Scientist: The target is a site-specific integrase from Burkholderia, or possibly one domain of it.

Target sequence: MKFVRKPKGGTPRERVVSFDEEQRLYEGGAKLRNKLLCPAIEWAILSCMRQGEQFSMTWPNVNFEQRFVFLPMTKNGTARRVPMSLRMMEILGALTQRESDLVWEGLSIFAVQHAFRKLAASVDVIDAHWHDLRHTGVTRLLSKGLNPLEVARISGHRAVQMLFRYYHPSATDLAKKMDD

Starting binder: MSREERRMERLLYFVGTLALRHGVEQSFSVAEDYLKAGTLSPDDYEIVKKGLEEVERKEKEEQ

Here is the predicted structure of the unmutated complex.
Amino acid sequence: MKFVRKPKGGTPRERVVSFDEEQRLYEGGAKLRNKLLCPAIEWAILSCMRQGEQFSMTWPNVNFEQRFVFLPMTKNGTARRVPMSLRMMEILGALTQRESDLVWEGLSIFAVQHAFRKLAASVDVIDAHWHDLRHTGVTRLLSKGLNPLEVARISGHRAVQMLFRYYHPSATDLAKKMDD
Amino acid sequence: MSREERRMERLLYFVGTLALRHGVEQSFSVAEDYLKAGTLSPDDYEIVKKGLEEVERKEKEEQ
Repeated sequence: MKFVRKPKGGTPRERVVSFDEEQRLYEGGAKLRNKLLCPAIEWAILSCMRQGEQFSMTWPNVNFEQRFVFLPMTKNGTARRVPMSLRMMEILGALTQRESDLVWEGLSIFAVQHAFRKLAASVDVIDAHWHDLRHTGVTRLLSKGLNPLEVARISGHRAVQMLFRYYHPSATDLAKKMDD
Repeated sequence: MSREERRMERLLYFVGTLALRHGVEQSFSVAEDYLKAGTLSPDDYEIVKKGLEEVERKEKEEQ
């Protein structure tokens, strides 16, 4: 039997940042001049947003009363409301708006990728890329007990959402959830 | 909503969020930490501090 090596650019990443690694990132990042990097790292994990979604967030699309961020439709995803936990509300509450309507003003996708790799290396968080933060967030939501449809609605995983439109949970499966 | 109205809404909900997550007493220290971290401006911090003082006053009245 022969192994066929996958093309390097086509292999999905499965890197999950542990809670210990995350803590090291924040402790190392507190020493940096860039005061937005650590809040942005935490936001990426908690929101499960794609990089393009996060760094395109605008203040008019943040709804503190109903606790969501509206993400308009893009060519890469349909519009959705990303719910905010109380921690996410706190992160945004602490970010004084600067000149523009951008929530993460002063950070670009390329700048955060570079800064994240430097920070991660400095605190021995091996082989972690910015894109891994979304996967980390998805994994953590599943571990908290959210079902795959709930997580996919948060993260914007369209294929998972479409799958659930054709499969209906059985009465037995729902009854089991009610027993606990 | 104007930019200033959105700013005041953000700060109102920030005060409420701090009080819920940490309790009002600890929220003063938490807000100061955000000021020191540099993401919360001095002007915004003063508004938050006054909001926390109002929450504190109302809680004492309810006791």

Colleague: All the structures and outcomes here are computed predictions rather than experimental measurements.

Scientist: What does Y13F do to the binder?

Colleague: Computed binding goes down. Tyr13, in the first helix, rests against the target's Phe64, Glu65 and Met89, whereas the variant has no reliable placement. Only the hydroxyl is removed, so its polarity may suit a spot beside a glutamate, though no hydrogen bond is evident.

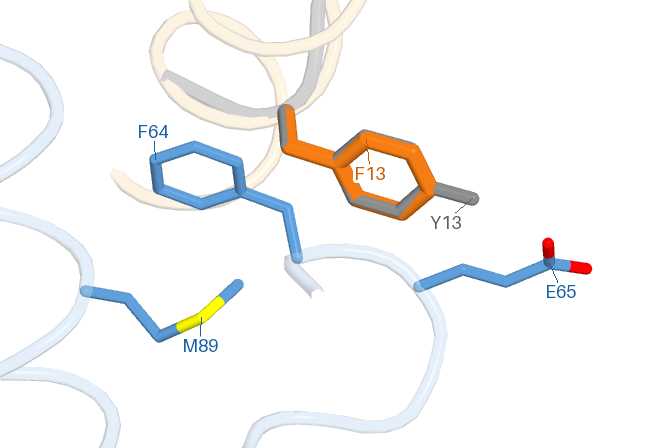
Y13F beside target Phe64, Glu65 and Met89, with the old side chain gray, the new one orange and target residues blue. Each close-up shows one of several predicted models, with close polar atoms joined by dashes; the text goes by what most predictions agree on, which may be fewer bonds.

Scientist: How about F14L, Q26R and E53K together?

Colleague: They are predicted to strengthen binding, and this becomes the working design. Leu14 covers target Glu90, Gly93 and Ala94 as phenylalanine did, so a smaller hydrophobic group seems sufficient over those small residues. Positions 26 and 53, in the second and third helices, make no lasting target contact before or after. The contacts don't explain the gain.

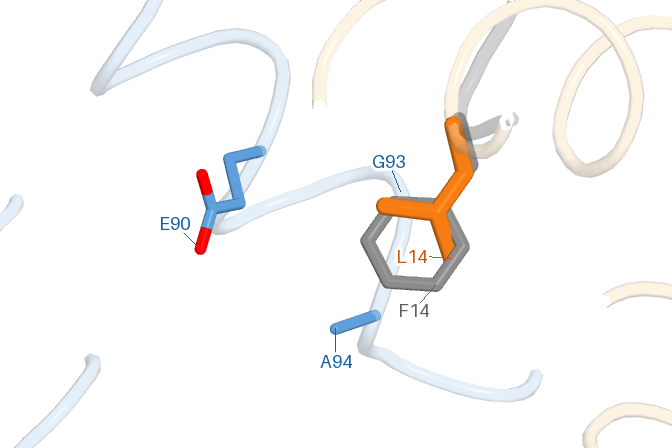
F14L with target Glu90, Gly93 and Ala94.

Scientist: And R21F?

Colleague: Computed binding drops sharply, leaving no dependable pose. Arg21, on the first helix, lies against target Leu86 and Arg87 and forms a salt bridge with Glu90. Phenylalanine offers that carboxylate no polar partner, which probably outweighs relieving the repulsion from Arg87.

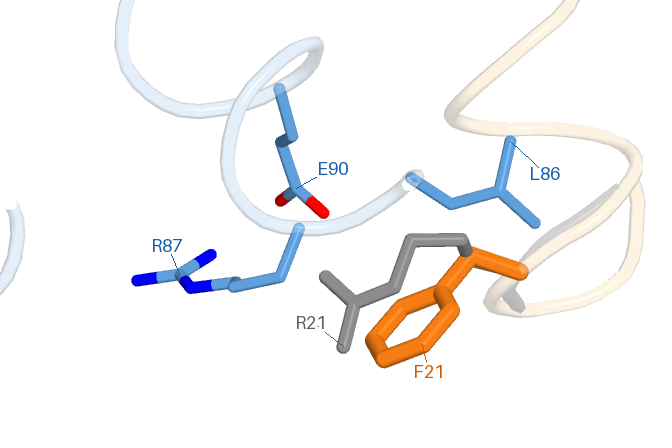
R21F with target Leu86, Arg87 and Glu90.

Scientist: What happens with R3M and R21K?

Colleague: The pair is predicted to weaken binding greatly, and the pose becomes uncertain. Arg3, near the start of the first helix, touches target Gln97 and hydrogen-bonds to the backbone of Arg98 and Glu99, which methionine's side chain cannot do. Lys21 keeps the charge but has less reach than arginine. Either substitution could be responsible.

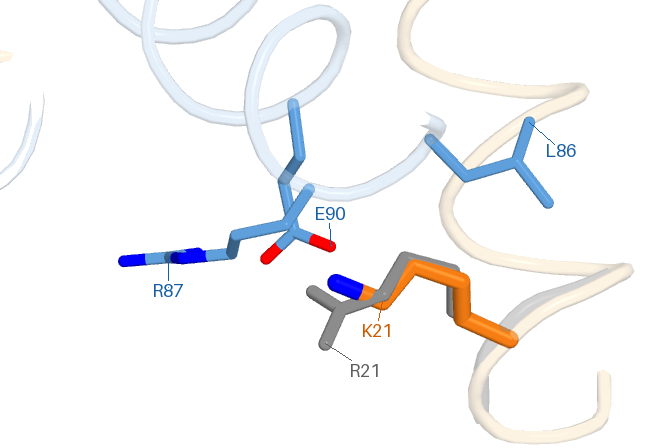
R21K overlaid on the earlier pose, with target Leu86, Arg87 and Glu90.

Scientist: What about I47V with K58E?

Colleague: Computed binding goes up a lot, and both substitutions join the working design. These third-helix positions have no steady contact with the target in either form. An effect on the binder's own packing or charge is possible, but the contacts give no explanation.

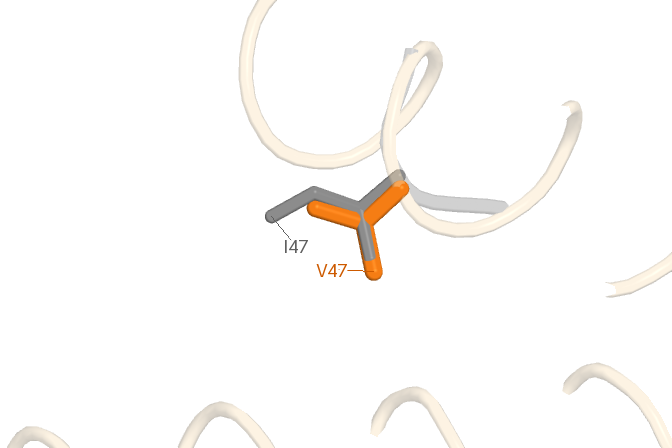
I47V, with no target residue near enough to draw.

Scientist: What does R10A do?

Colleague: It is predicted to weaken binding severely, with no trustworthy pose. Arg10 extends from the first helix against target Trp59, Phe64 and Gly93 and hydrogen-bonds to the backbone of Gly93 and Leu95. Alanine presumably sacrifices both the packing on aromatic rings and the donors that backbone carbonyls need.

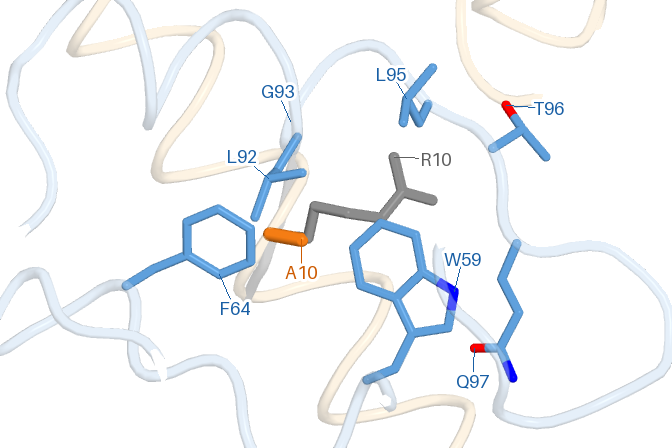
R10A overlaid on the earlier pose, with target residues including Trp59, Phe64, Gly93 and Leu95.

Scientist: And R10E combined with S41A?

Colleague: Computed binding falls steeply, again without a settled pose. Glutamate cannot donate Arg10's hydrogen bonds. Ser41, in the loop before the third helix, touches target Thr96 and bonds to it through the binder's backbone, which alanine could in principle preserve. Given R10A, I suspect position 10, but the effects aren't separated.

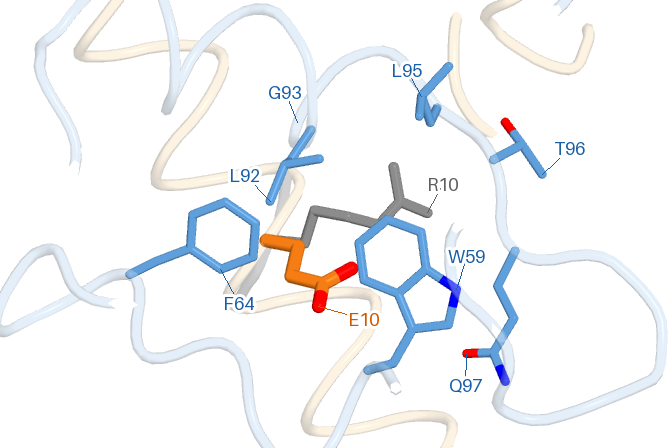
R10E overlaid on the earlier pose, with target residues including Trp59, Phe64, Gly93 and Leu95.

Scientist: How does G38A fare?

Colleague: Computed binding goes far down, and the binder has no convincing placement. Gly38 makes no lasting target contact, but it leads into the binder's Thr39 and Leu40, whose backbones bond to target Thr96 and Ala94. Glycine may allow a turn that alanine strains.

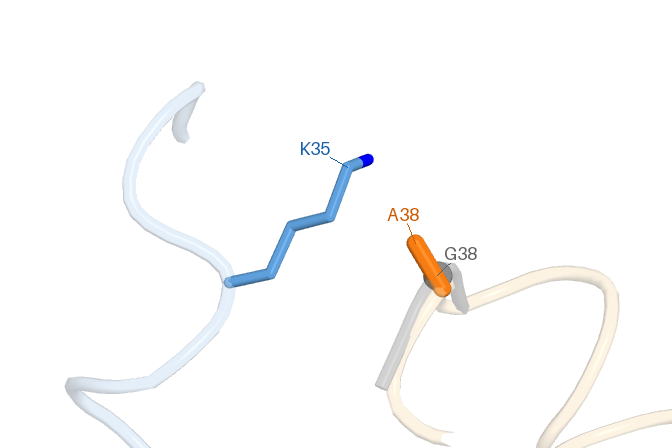
G38A overlaid on the earlier pose, with target Lys35.

Scientist: What about R3Q plus Y34F?

Colleague: They are predicted to weaken binding substantially. Gln3 still touches target Gln97 but loses the backbone bonds to Arg98 and Glu99. Phe34, in the second helix, stays against target Glu90 and Ala94 but lacks tyrosine's hydrogen bonds to Arg87 and Glu90. Packing alone seems insufficient, though I can't say which loss matters more.

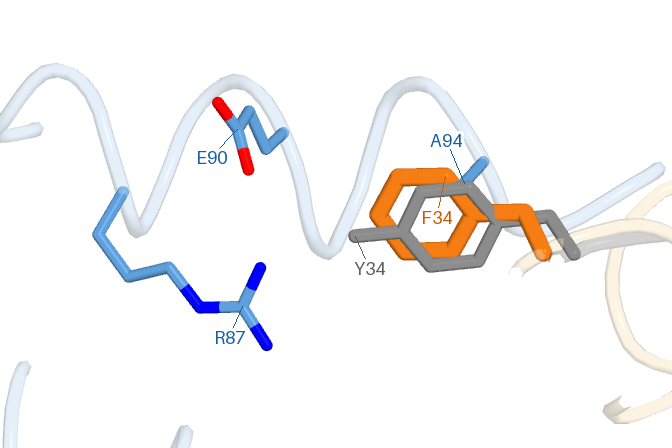
Y34F with target Arg87, Glu90 and Ala94.

Scientist: And R3K with R21G?

Colleague: Computed binding goes down heavily. The binder takes a different pose, in which Lys3 has no steady target contact and Gly21 only grazes target His135 and Leu142. Glycine gives up the Glu90 salt bridge and may loosen the helix, although its effect isn't isolated.

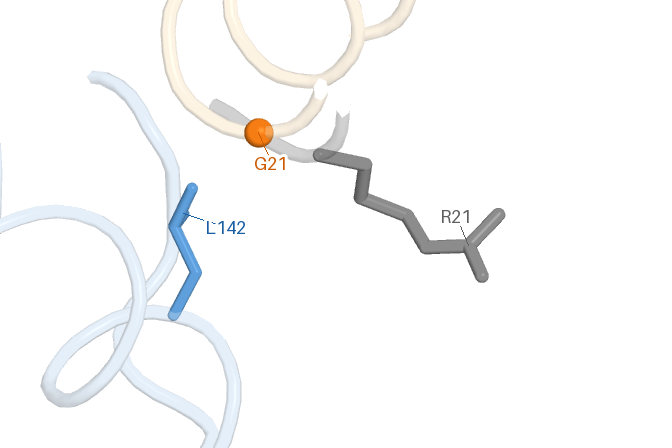
R21G near target Leu142, with the old binder overlaid on the new pose.

Scientist: What comes of R3Y, L18V and G38A?

Colleague: Together they are predicted to weaken binding. The pose shifts, and none of the three holds a target contact. Arg3's backbone bonds are gone, as is first-helix Leu18's packing on target Glu90. The decline is milder than with G38A alone, and the contacts don't show why.

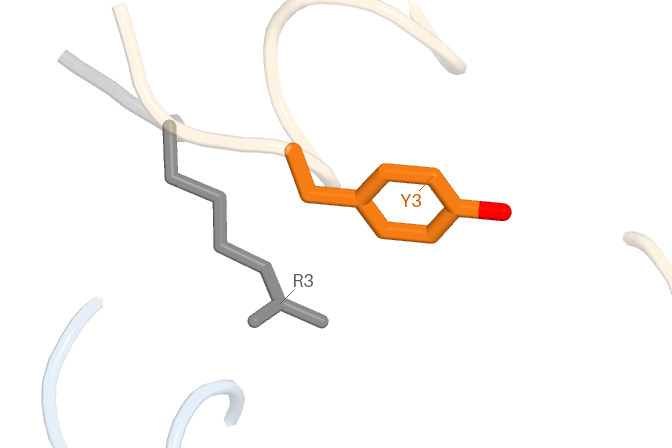
R3Y with the old binder overlaid on the new pose and no target residue near enough to draw.

Scientist: What does L40Y do?

Colleague: Computed binding takes a large fall. Tyr40 still touches target Ala94, but the loop loses leucine's backbone-to-backbone hydrogen bond with that residue. The binder's Leu14 also loses Ala94, and its Arg3 no longer rests on Gln97. The bulkier ring may push the loop out of position.

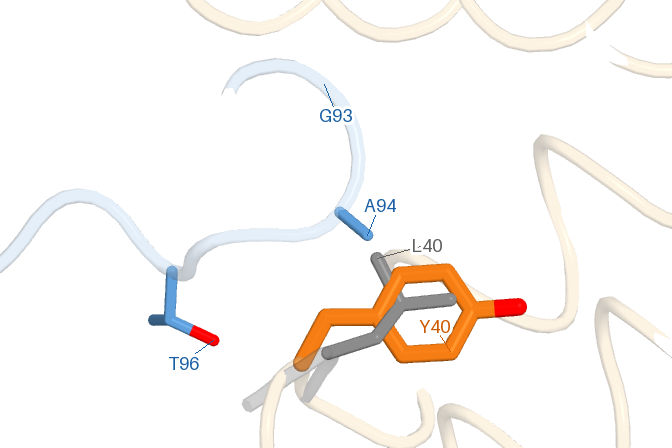
L40Y with target Gly93, Ala94 and Thr96.

Scientist: How about L12K?

Colleague: It is predicted to strengthen binding and is carried into the working design. Neither residue at this first-helix position makes steady target contact. Elsewhere, repulsion between binder Glu9 and target Glu65 disappears, but so do a salt bridge from binder Arg6 to target Asp101 and one bond from binder Thr39 to target Thr96. Those mixed changes leave the reason unclear.

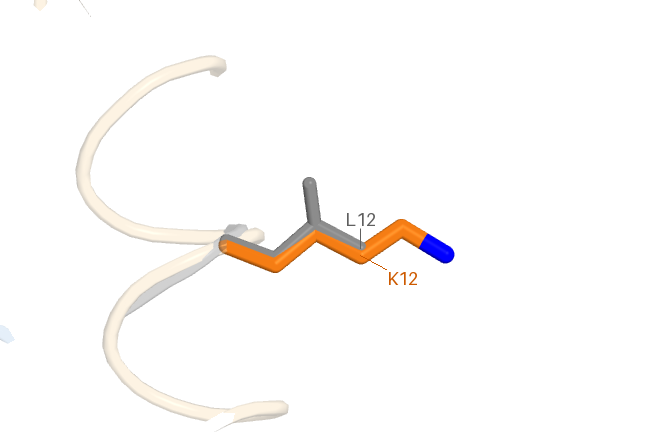
L12K, with no target residue near enough to draw.

Scientist: And R6W, T17F and R21N, all in the first helix?

Colleague: Computed binding goes down. Trp6 keeps target Trp59 and trades Pro60 for Val62 and Phe64. Phe17 adds target Phe64 and Met89 to threonine's Leu86 and Glu90. Asn21 replaces the salt bridge with hydrogen bonds to target Glu90 and the Leu86 backbone. Meanwhile, the binder's Thr39 and Leu40 lose their hydrogen bonds to Ala94, so extra packing may come at the loop's expense.

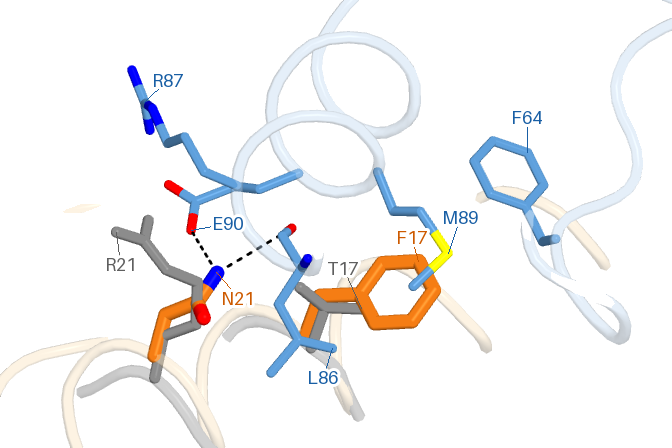
T17F and R21N with target Phe64, Leu86, Arg87, Met89 and Glu90.

Scientist: What about L14F, V47I and E62R?

Colleague: Computed binding stays about level, so the working design is unchanged. Phe14 covers the same target residues as leucine, Glu90, Gly93 and Ala94, while third-helix positions 47 and 62 remain without steady contacts. Two earlier substitutions are reversed here, which suggests neither is essential, unless E62R compensates.

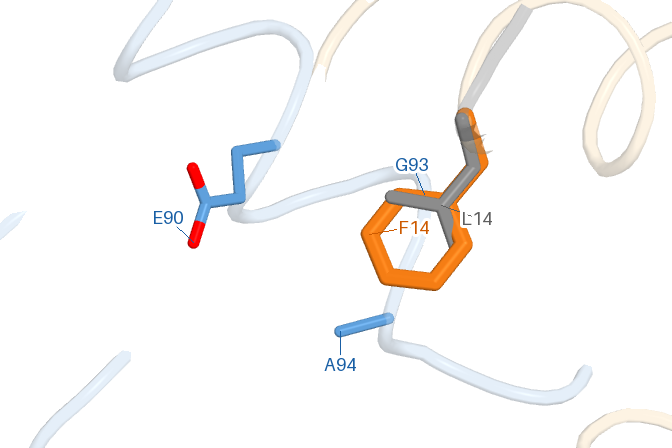
L14F with target Glu90, Gly93 and Ala94.

Scientist: And R3K, L14F and T17I?

Colleague: Predicted binding is essentially unchanged, and they aren't adopted. Lys3 reproduces arginine's contacts with target Gln97, Arg98 and Glu99, so a long, positive donor seems to suffice. That points toward R21G in the earlier pairing. Phe14 matches leucine's contacts, and Ile17 keeps target Glu90 while exchanging Leu86 for Met89.

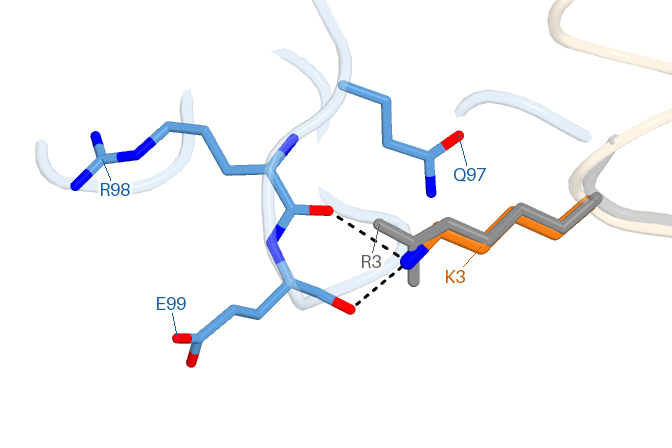
R3K with target Gln97, Arg98 and Glu99.

Scientist: What does L40I do?

Colleague: Computed binding holds roughly steady, and leucine stays. Ile40 only brushes target Ala94 and Thr96, without leucine's backbone bond, while binder Arg6 regains its salt bridge to target Asp101. Losing that backbone bond therefore seems tolerable, making bulk the likelier problem with tyrosine.

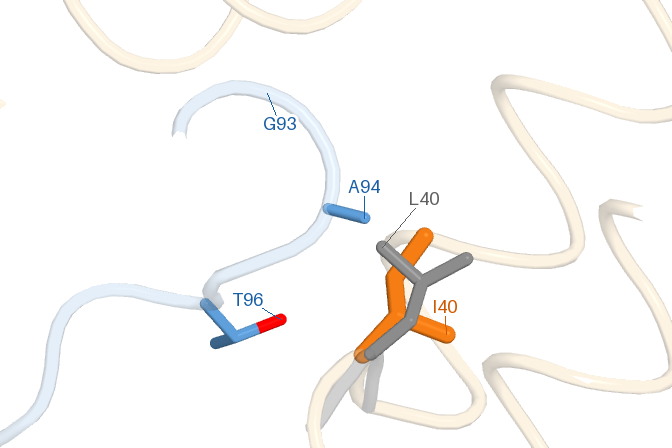
L40I with target Gly93, Ala94 and Thr96.

Scientist: Which design is best overall?

Colleague: The one carrying L12K, F14L, Q26R, I47V, E53K and K58E. It is predicted to bind far more strongly than the start, with a confidently modelled interface, although of these substitutions only Leu14 steadily touches the target.

Final binder: MSREERRMERLKYLVGTLALRHGVERSFSVAEDYLKAGTLSPDDYEVVKKGLKEVEREEKEEQ

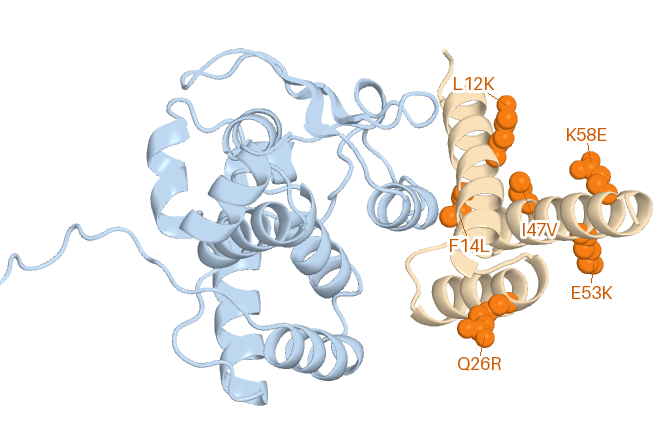
The final complex, with the target pale blue, the binder pale orange and side chains that differ from the start as orange spheres.

Scientist: So what does this target want from a binder?

Colleague: The predictions favor arginine at binder position 10, against target Trp59 and Phe64 and bonding to the Gly93 and Leu95 backbone. They also favor arginine at 21 for target Glu90, and tyrosine at 13 beside Phe64 and Glu65. Position 3 takes arginine or lysine for the Arg98 and Glu99 backbone, 14 takes leucine or phenylalanine, and 17 threonine or isoleucine. Tyrosine at 34 bonds to target Arg87 and Glu90, though it is never changed alone.

In the binder's loop, they favor glycine at 38 and leucine or isoleucine at 40, with Thr39, Ser41 and nearby Asp44 holding target Thr96. They argue against removing the interface's hydrogen-bond donors, replacing that glycine or crowding position 40 with an aromatic ring. Positions away from the interface are worth varying, since every predicted gain includes a substitution there.